Mutations in a minibinder against an L,D-TPase catalytic domain-containing protein

The target was an L,D-TPase catalytic domain-containing protein from Alphaproteobacteria.

Target sequence: MDIMVHGHGRLIWDGQDYECRLGRSGLMLDKREGDGATPIGVWPVRAVLYRPDRVARPETALPVRPIDADDGWCDDPAHGDYNRPVRLPHPASCEKMWRDDHLYDVVVVLGHNDAPPVAGLGSAIFLHVADPDGKPTQGCIALALPDLLTMLKTCRPGDRLVVVALPEQG

Starting binder sequence: QLLSYEDMSEEELYEAMREEFIQIARYYARKLREAKKKAEEDGSEYNERLIRFYARQLREVLEPLEEIDEALERLQQ

Structure prediction before any mutation:
């Protein structure tokens, strides 16, 4: 089944329509590292990560793993670990997955540029928790936490997240 | 808001989605051809990864496109 994400900030799944936040640069087909855009395309749903100190283990058929305090995600295009999970400290530039804010209380890992990663075509594109102030992402897709948890209840291995820019109806 | 879904018939929505997936497939097919041409000149690991990336993306887009075509066929009968 396909999770449909539209450029006007809507996520459609299992007969439900959710508000979502997208990258600050909108949608792009020619996604590049650091461009702030959500990549247009078809991205497998891989796994769910969560903060076990903040939320109960999400109910889902997807693989689930708790986030540890030293979990990182490499975003350095010049490093062999580019767009892969790593343990911190790490010699290359990496995101810290154990954030001080609530954005990564639940994270859905997507199959964007991961088999194998190609340097510079983007990293760390997730589905995660929306900023409470409604700020855009740096390229991820974000939902309010209750919506994200509800959506995950019916996700299964083999499901795909599909990002399209469908034209605005005039 | 759901302007695209609420303001369009089911058939119109599938037609709009079909057109977008065709454009995405054309983009990836072009990038794949460009990557293959570069790999003939430079067989680097990077160019080999580009070929695999664009080939995968093209395959991933063609599957939803087939499903859309099947849905349109049923709606237009």
């Amino acid at each position: 089944m396909d999770i449909m994400v539209h450029g006007h900030g809507r996520l459609i799944w299992d007969g439900q329509d959710y508000e979502c936040r997208l990258g600050r640069s909108g949608l792009m087909l020619d996604k590049r590292e650091g461009d702030g855009a959500t990549p247009i395309g078809v991205w497998p749903v891989r796994a769910v990560l969560y903060r076990p100190d903040r939320v109960a283990r999400p109910e889902t058929a997807l693989p689930v793993r708790p986030i540890d305090a030293d979990d990182g995600w490499c975003d350095d295009p010049a490093h062999g670990d580019y767009n892969r999970p790593v343990r911190l400290p790490h010699p290359a530039s990496c995101e810290k997955m154990w954030r001080d804010d609530h954005l990564y209380d639940v994270v859905v890992v997507l199959g964007h540029n991961d088999a194998p990663p190609v340097a510079g075509l983007g990293s760390a594109i997730f589905l995660h928790v929306a900023d409470p102030d409604g700020k855009p992402t740096q390229g991820c897709i974000a939902l309010a936490l209750p919506d994200l948890l509800t959506m995950l209840k019916t996700c299964r291995p083999g499901d795909r997240l599909v990002v399209v820019a469908l034209p605005e109806q005039g | 808001q759901l302007l695209s879904y609420e303001d369009m018939s089911e058939e119109e929505l599938y037609e709009a989605m079909r057109e977008e997936f065709i454009q995405i497939a054309r983009y990836y097919a072009r990038k794949l051809r460009e990557a293959k041409k570069k790999a003939e000149e430079d067989g680097s690991e990077y160019n080999e990864r580009l070929i695999r990336f664009y080939a995968r993306q093209l395959r991933e887009v063609l599957e939803p496109l087939e499903e859309i075509d099947e849905a349109l066929e049923r709606l237009q009968q």

Every structure and binding outcome described here was predicted by computation, and none was measured.

1. The model suggested that Leu3Phe + Ile24Val + Tyr28Arg left affinity far below that of the starting binder, the initial reference. In the binder's N-terminal loop, Phe3 gained packing against target Leu166. In helix 1, however, the shorter Val24 lost target Ile40, and Arg28 exchanged packing on target Leu29 for hydrogen bonds to the backbone of Leu29 and Ile40. Thinner nonpolar cover of this patch may have outweighed the gains.

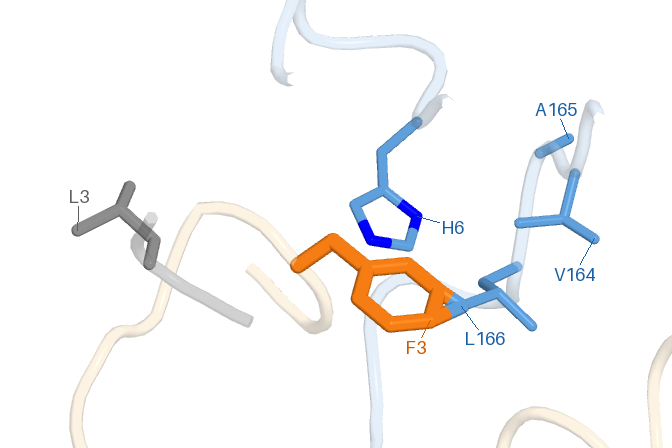
Leu3Phe beside target His6, Val164, Ala165 and Leu166, with the old side chain in gray, the new one in orange and target residues in blue. Only one of the repeated predictions is pictured each time, with dashes for its possible hydrogen bonds; some don't hold up in repeat predictions, and the text doesn't count them.

2. After Leu2Ile + Phe53Met + Arg56Gln, the binder showed a predicted loss in affinity relative to the reference. In helix 2, Phe53 had spanned target Asn113, Val118 and Leu121, whereas the narrower, flexible methionine reached only Val118. Binder positions 2 and 56 made little or no contact before or after, so removal of the ring was the likeliest cause.

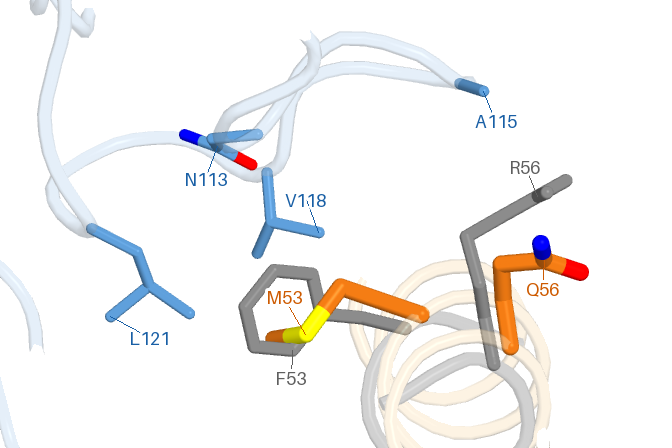
Phe53Met + Arg56Gln near target Asn113, Ala115, Val118 and Leu121.

3. There was reason to expect that Phe21Tyr made binding weaker. This helix 1 phenylalanine had rested on the target's strand residues Val162 and Val164, and tyrosine kept only Val162. Binder Glu20 also lost its hydrogen bond to the backbone of target Leu166. The added hydroxyl was presumably hard to accommodate on a nonpolar surface.

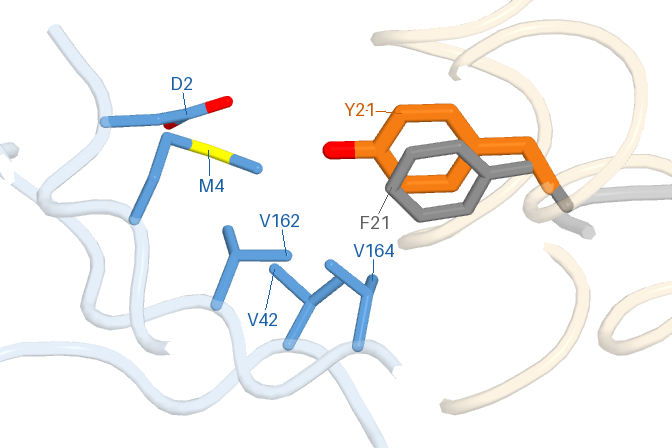
Phe21Tyr with target Met4, Val42, Val162 and Val164.

4. Tyr28Asp + Pro64Lys + Glu67Arg was judged likely to cause a large loss in affinity. No reliable bound arrangement emerged, so only the old contacts offered clues. Binder Tyr28 had covered target Leu29, while in helix 2 Pro64 had lain against target Arg160 and Glu67 had formed a salt bridge with it. Placing positive charges beside that arginine, and a carboxylate beside a leucine, could each have been costly.

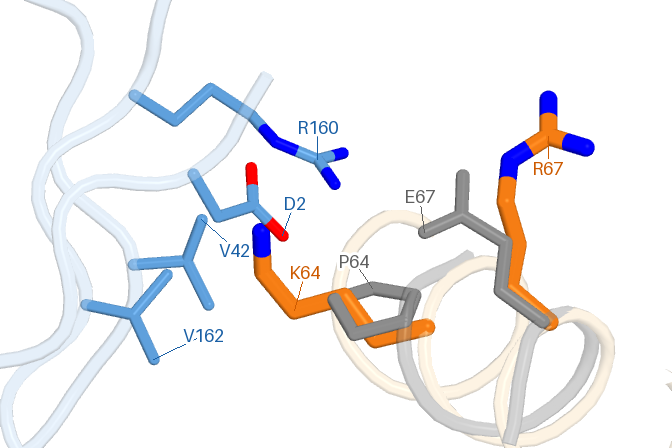
Pro64Lys + Glu67Arg near target Asp2, Val42, Arg160 and Val162.

5. According to the model, Tyr5Trp + Arg49Trp + Arg56Leu lowered affinity. In the binder's N-terminal loop, Trp5 still touched target His6 but lacked the tyrosine's hydrogen bond to it and its contact with target Ile12. In helix 2, Trp49 stayed on target Pro116 but gave up the hydrogen bond to the Pro117 backbone. Leu56, like the arginine, only grazed target Ala115. The large rings apparently did not compensate for the lost polar interactions.

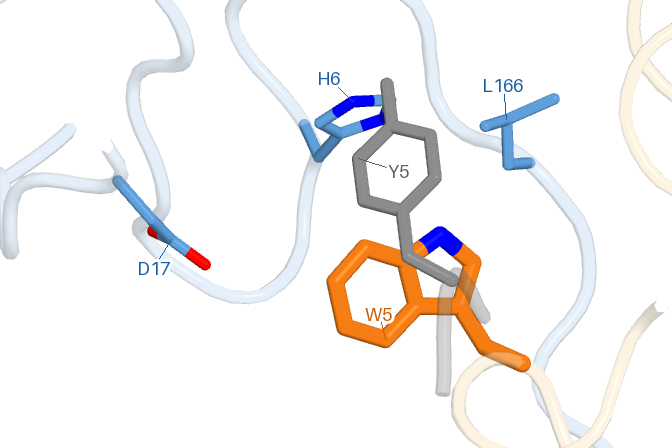
Tyr5Trp beside target His6, Asp17 and Leu166.

6. With Gln1Tyr + Tyr27Arg + Gln57Asp, computed affinity fell far below that of the reference. The complex could not be modelled with confidence. Binder Gln1 had made no lasting contact, but Tyr27 in helix 1 had lain on target Leu29 and Asp30, hydrogen bonding to the latter, and Gln57 in helix 2 had rested on target Trp43. Either charged replacement might have disrupted this packing, even though arginine can in principle pair with aspartate.

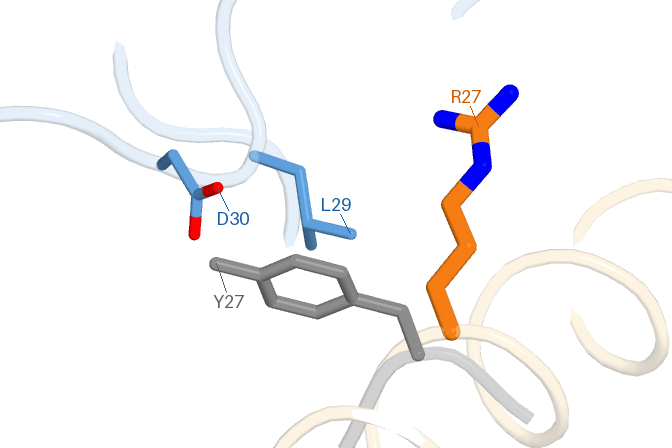
Tyr27Arg with target Leu29 and Asp30.

7. Arg49Ile + Phe53Leu + Glu60Arg was expected to weaken binding. All three lay in helix 2. Ile49 could not donate a side-chain hydrogen bond to the backbone of target Pro117 and scarcely reached Pro116. Leu53, like methionine earlier, retained only target Val118. Arg60 added target Pro44 to the existing Val42 contact but brought its positive charge near target Arg46. Each mutation thus had a plausible cost.

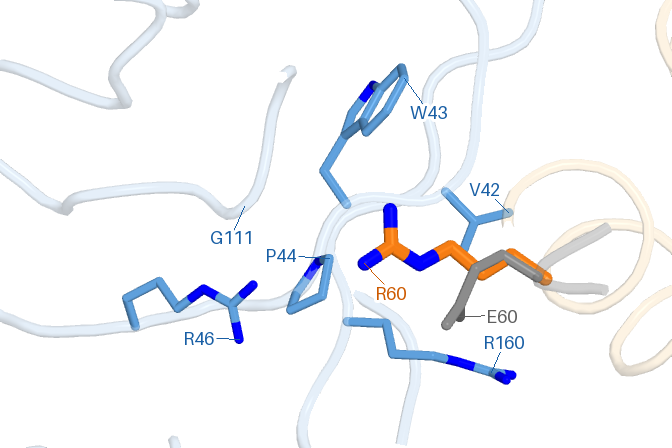
Glu60Arg among target Val42, Trp43, Pro44, Arg46 and Arg160.

8. For Leu13Tyr, the prediction was a large gain in affinity. The helix 1 leucine had only brushed target Leu166, whereas tyrosine packed against both Leu166 and His6 and hydrogen bonded to the histidine. Binder Met17 also gained contact with target His6 and Val164, although Glu20 lost its hydrogen bonds to the target backbone. A longer aromatic side chain with a polar tip evidently suited this partly polar site, and the design became the reference.

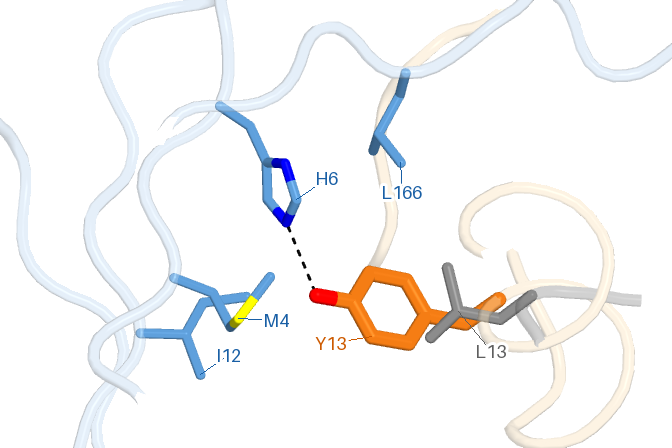
Leu13Tyr with target Met4, His6, Ile12 and Leu166.

9. The model indicated that Glu6His + Tyr27Ser + Leu50Trp left affinity much lower than before. It found no dependable placement for the binder. Replacing Glu6 in the N-terminal loop should have relieved repulsion from target Asp17, but serine was probably too short to reproduce the contacts of Tyr27 with target Leu29 and Asp30. In helix 2, Trp50 may also have been too bulky beside target Val118 and Leu121.

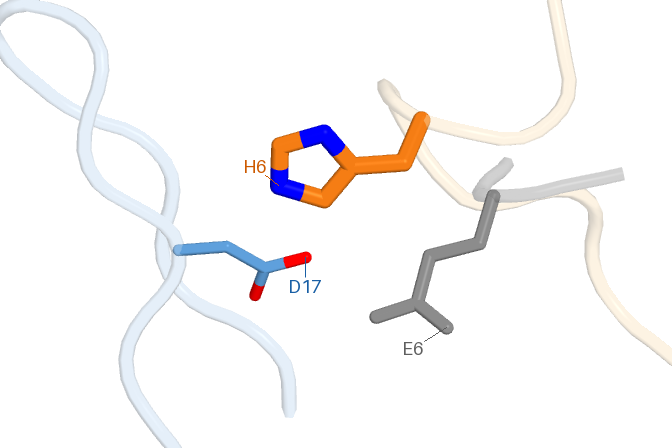
Glu6His next to target Asp17.

10. After Glu12Phe, predicted affinity was about level with the reference. Neither side chain at this helix 1 position engaged the target consistently, so the added nonpolar surface seemingly found no partner. The mutation was not retained.

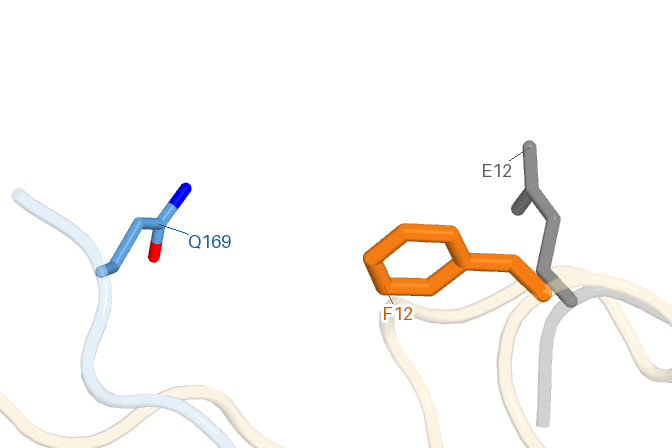
Glu12Phe and target Gln169.

11. There were grounds to expect that Leu2Tyr + Glu60Asp + Pro64Leu made binding stronger. Leu2 had hardly touched the target, but Tyr2 lay against target Gly7, Leu27 and Ala165 and hydrogen bonded to the Leu27 backbone. Binder Gln1 and Leu3 also formed main-chain hydrogen bonds with target Glu168 and Leu166, respectively. In helix 2, Asp60 stayed on target Val42, and Leu64 packed there in place of the proline's contact with target Arg160. Anchoring of the N-terminal loop was a plausible explanation, although no mutation was tested alone. All three were carried into the new reference.

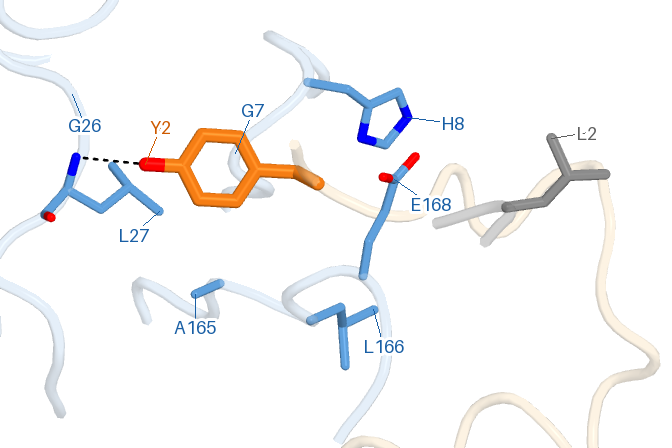
Leu2Tyr among target Gly7, His8, Leu27, Ala165 and Leu166.

12. The likely result of Phe21Tyr + Phe53Leu + Asp60Glu was a loss in affinity. Tyr21 again reached only one of the target's paired valines, this time Val164, and Leu53 again lost target Asn113 and Leu121. The restored Glu60 formed a salt bridge with target Arg160, which apparently could not offset the reduced packing.

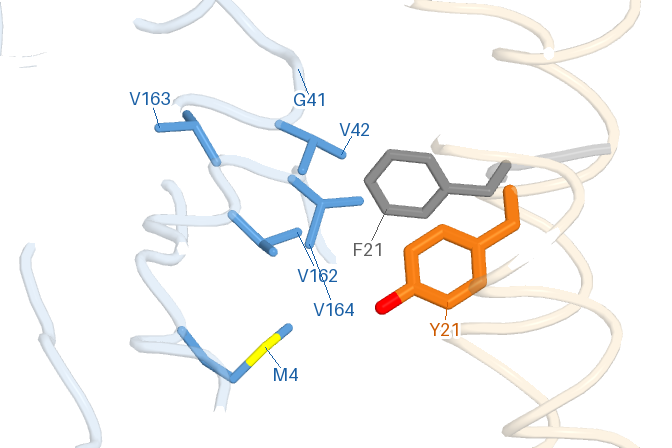
Phe21Tyr beside target Met4, Val42, Val162 and Val164.

13. In the model, Leu3Ala left affinity roughly where it was. Alanine preserved this loop residue's main-chain hydrogen bond with target Leu166 and its contacts with Leu166 and Glu168. The position therefore seemed to contribute mainly through its backbone. The reference kept Leu3.

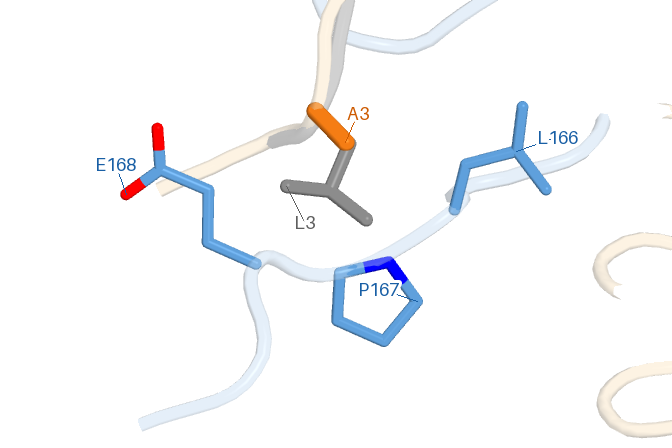
Leu3Ala with target Leu166, Pro167 and Glu168.

14. Following Glu6Ser + Ile24Leu + Leu50Ala, the binder showed a computed drop in affinity. Ser6 removed the negative charge near target Asp17, and Leu24 reached target Ile40 as well as Leu29, but Ala50 was too short to pack well on target Val118. Binder Tyr2 also lost its hold on target Leu27, and Leu3 its main-chain bond to target Leu166. These losses may have dominated, though the contacts did not reveal why the loop interactions changed.

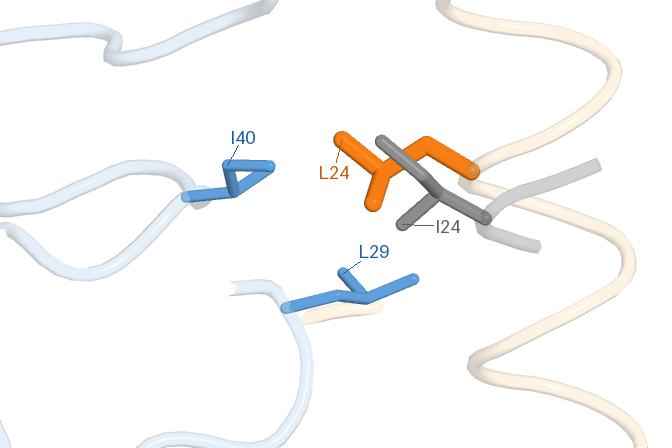
Ile24Leu against target Leu29 and Ile40.

15. Weaker binding was expected from Tyr13Ile + Phe21Ile + Gln57Ile. Ile13 lost the tyrosine's interactions with target His6 and Leu166, and Ile21 made only marginal contact with target Val164. Binder Gln1 and Tyr2 also lost their hydrogen bonds to the target. Since Ile57 still rested on target Trp43, the more probable fault was that short, branched side chains could not match the reach of the helix 1 rings.

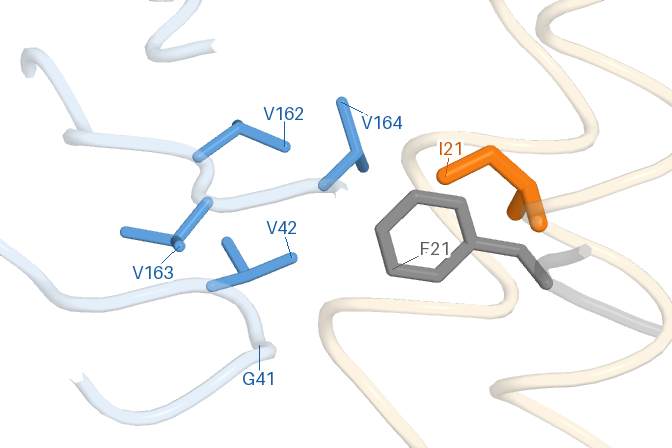
Phe21Ile near target Val42, Val162 and Val164.

16. Met17Leu was predicted to make no real difference to affinity. In helix 1, leucine kept the methionine's contact with target Met4 and added Val164 and Leu166, while binder Ser4 lost target His8. The wider packing brought no clear benefit, suggesting that either nonpolar side chain served here, and Met17 was kept.

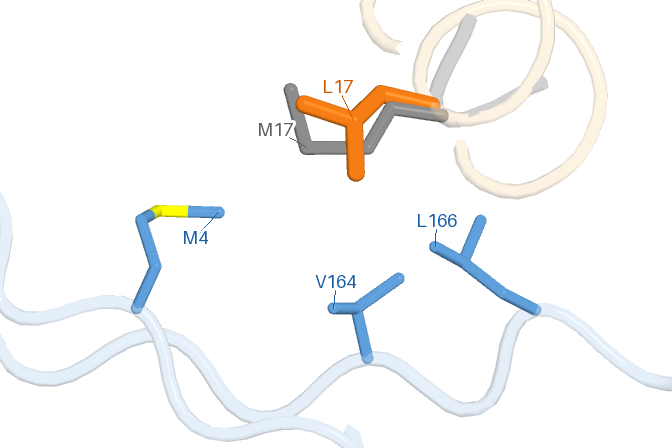
Met17Leu with target Met4, Val164 and Leu166.

The best binder overall was design 11, which carried Leu2Tyr + Leu13Tyr + Glu60Asp + Pro64Leu. Its interface was modelled with confidence, and its predicted affinity was far higher than that of the starting binder.

Final binder sequence: QYLSYEDMSEEEYYEAMREEFIQIARYYARKLREAKKKAEEDGSEYNERLIRFYARQLRDVLELLEEIDEALERLQQ

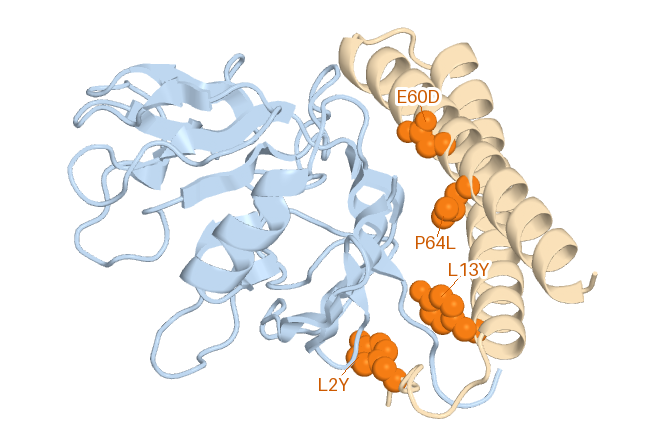
The whole final complex, with the target in pale blue, the binder in pale orange and side chains that differ from the start as orange spheres.

The predictions favored aromatic side chains at several points along the binder. The clearest evidence, from single mutations, was for tyrosine at position 13, bridging target His6 and Leu166, and phenylalanine at position 21, covering target Val162 and Val164. Combined mutations supported Tyr2 against target Gly7, Leu27 and Ala165, Tyr5 at target His6, Tyr27 and Tyr28 around target Leu29, and Phe53 across target Asn113, Val118 and Leu121.

With the same caution, they favored a hydrogen-bond donor such as Arg49 for the target's Pro117 backbone, medium-sized nonpolar residues at binder positions 24 and 50, Asp60 and Leu64 on target Val42, and acidic residues at binder positions 63 and 67 facing target Arg160. Binder positions 3, 12 and 17 tolerated the single replacements tried. The predictions argued against a hydroxyl on the ring at position 21 and, less directly, against aliphatic or charged substitutes for the interface rings and positive charge near target Arg46 or Arg160.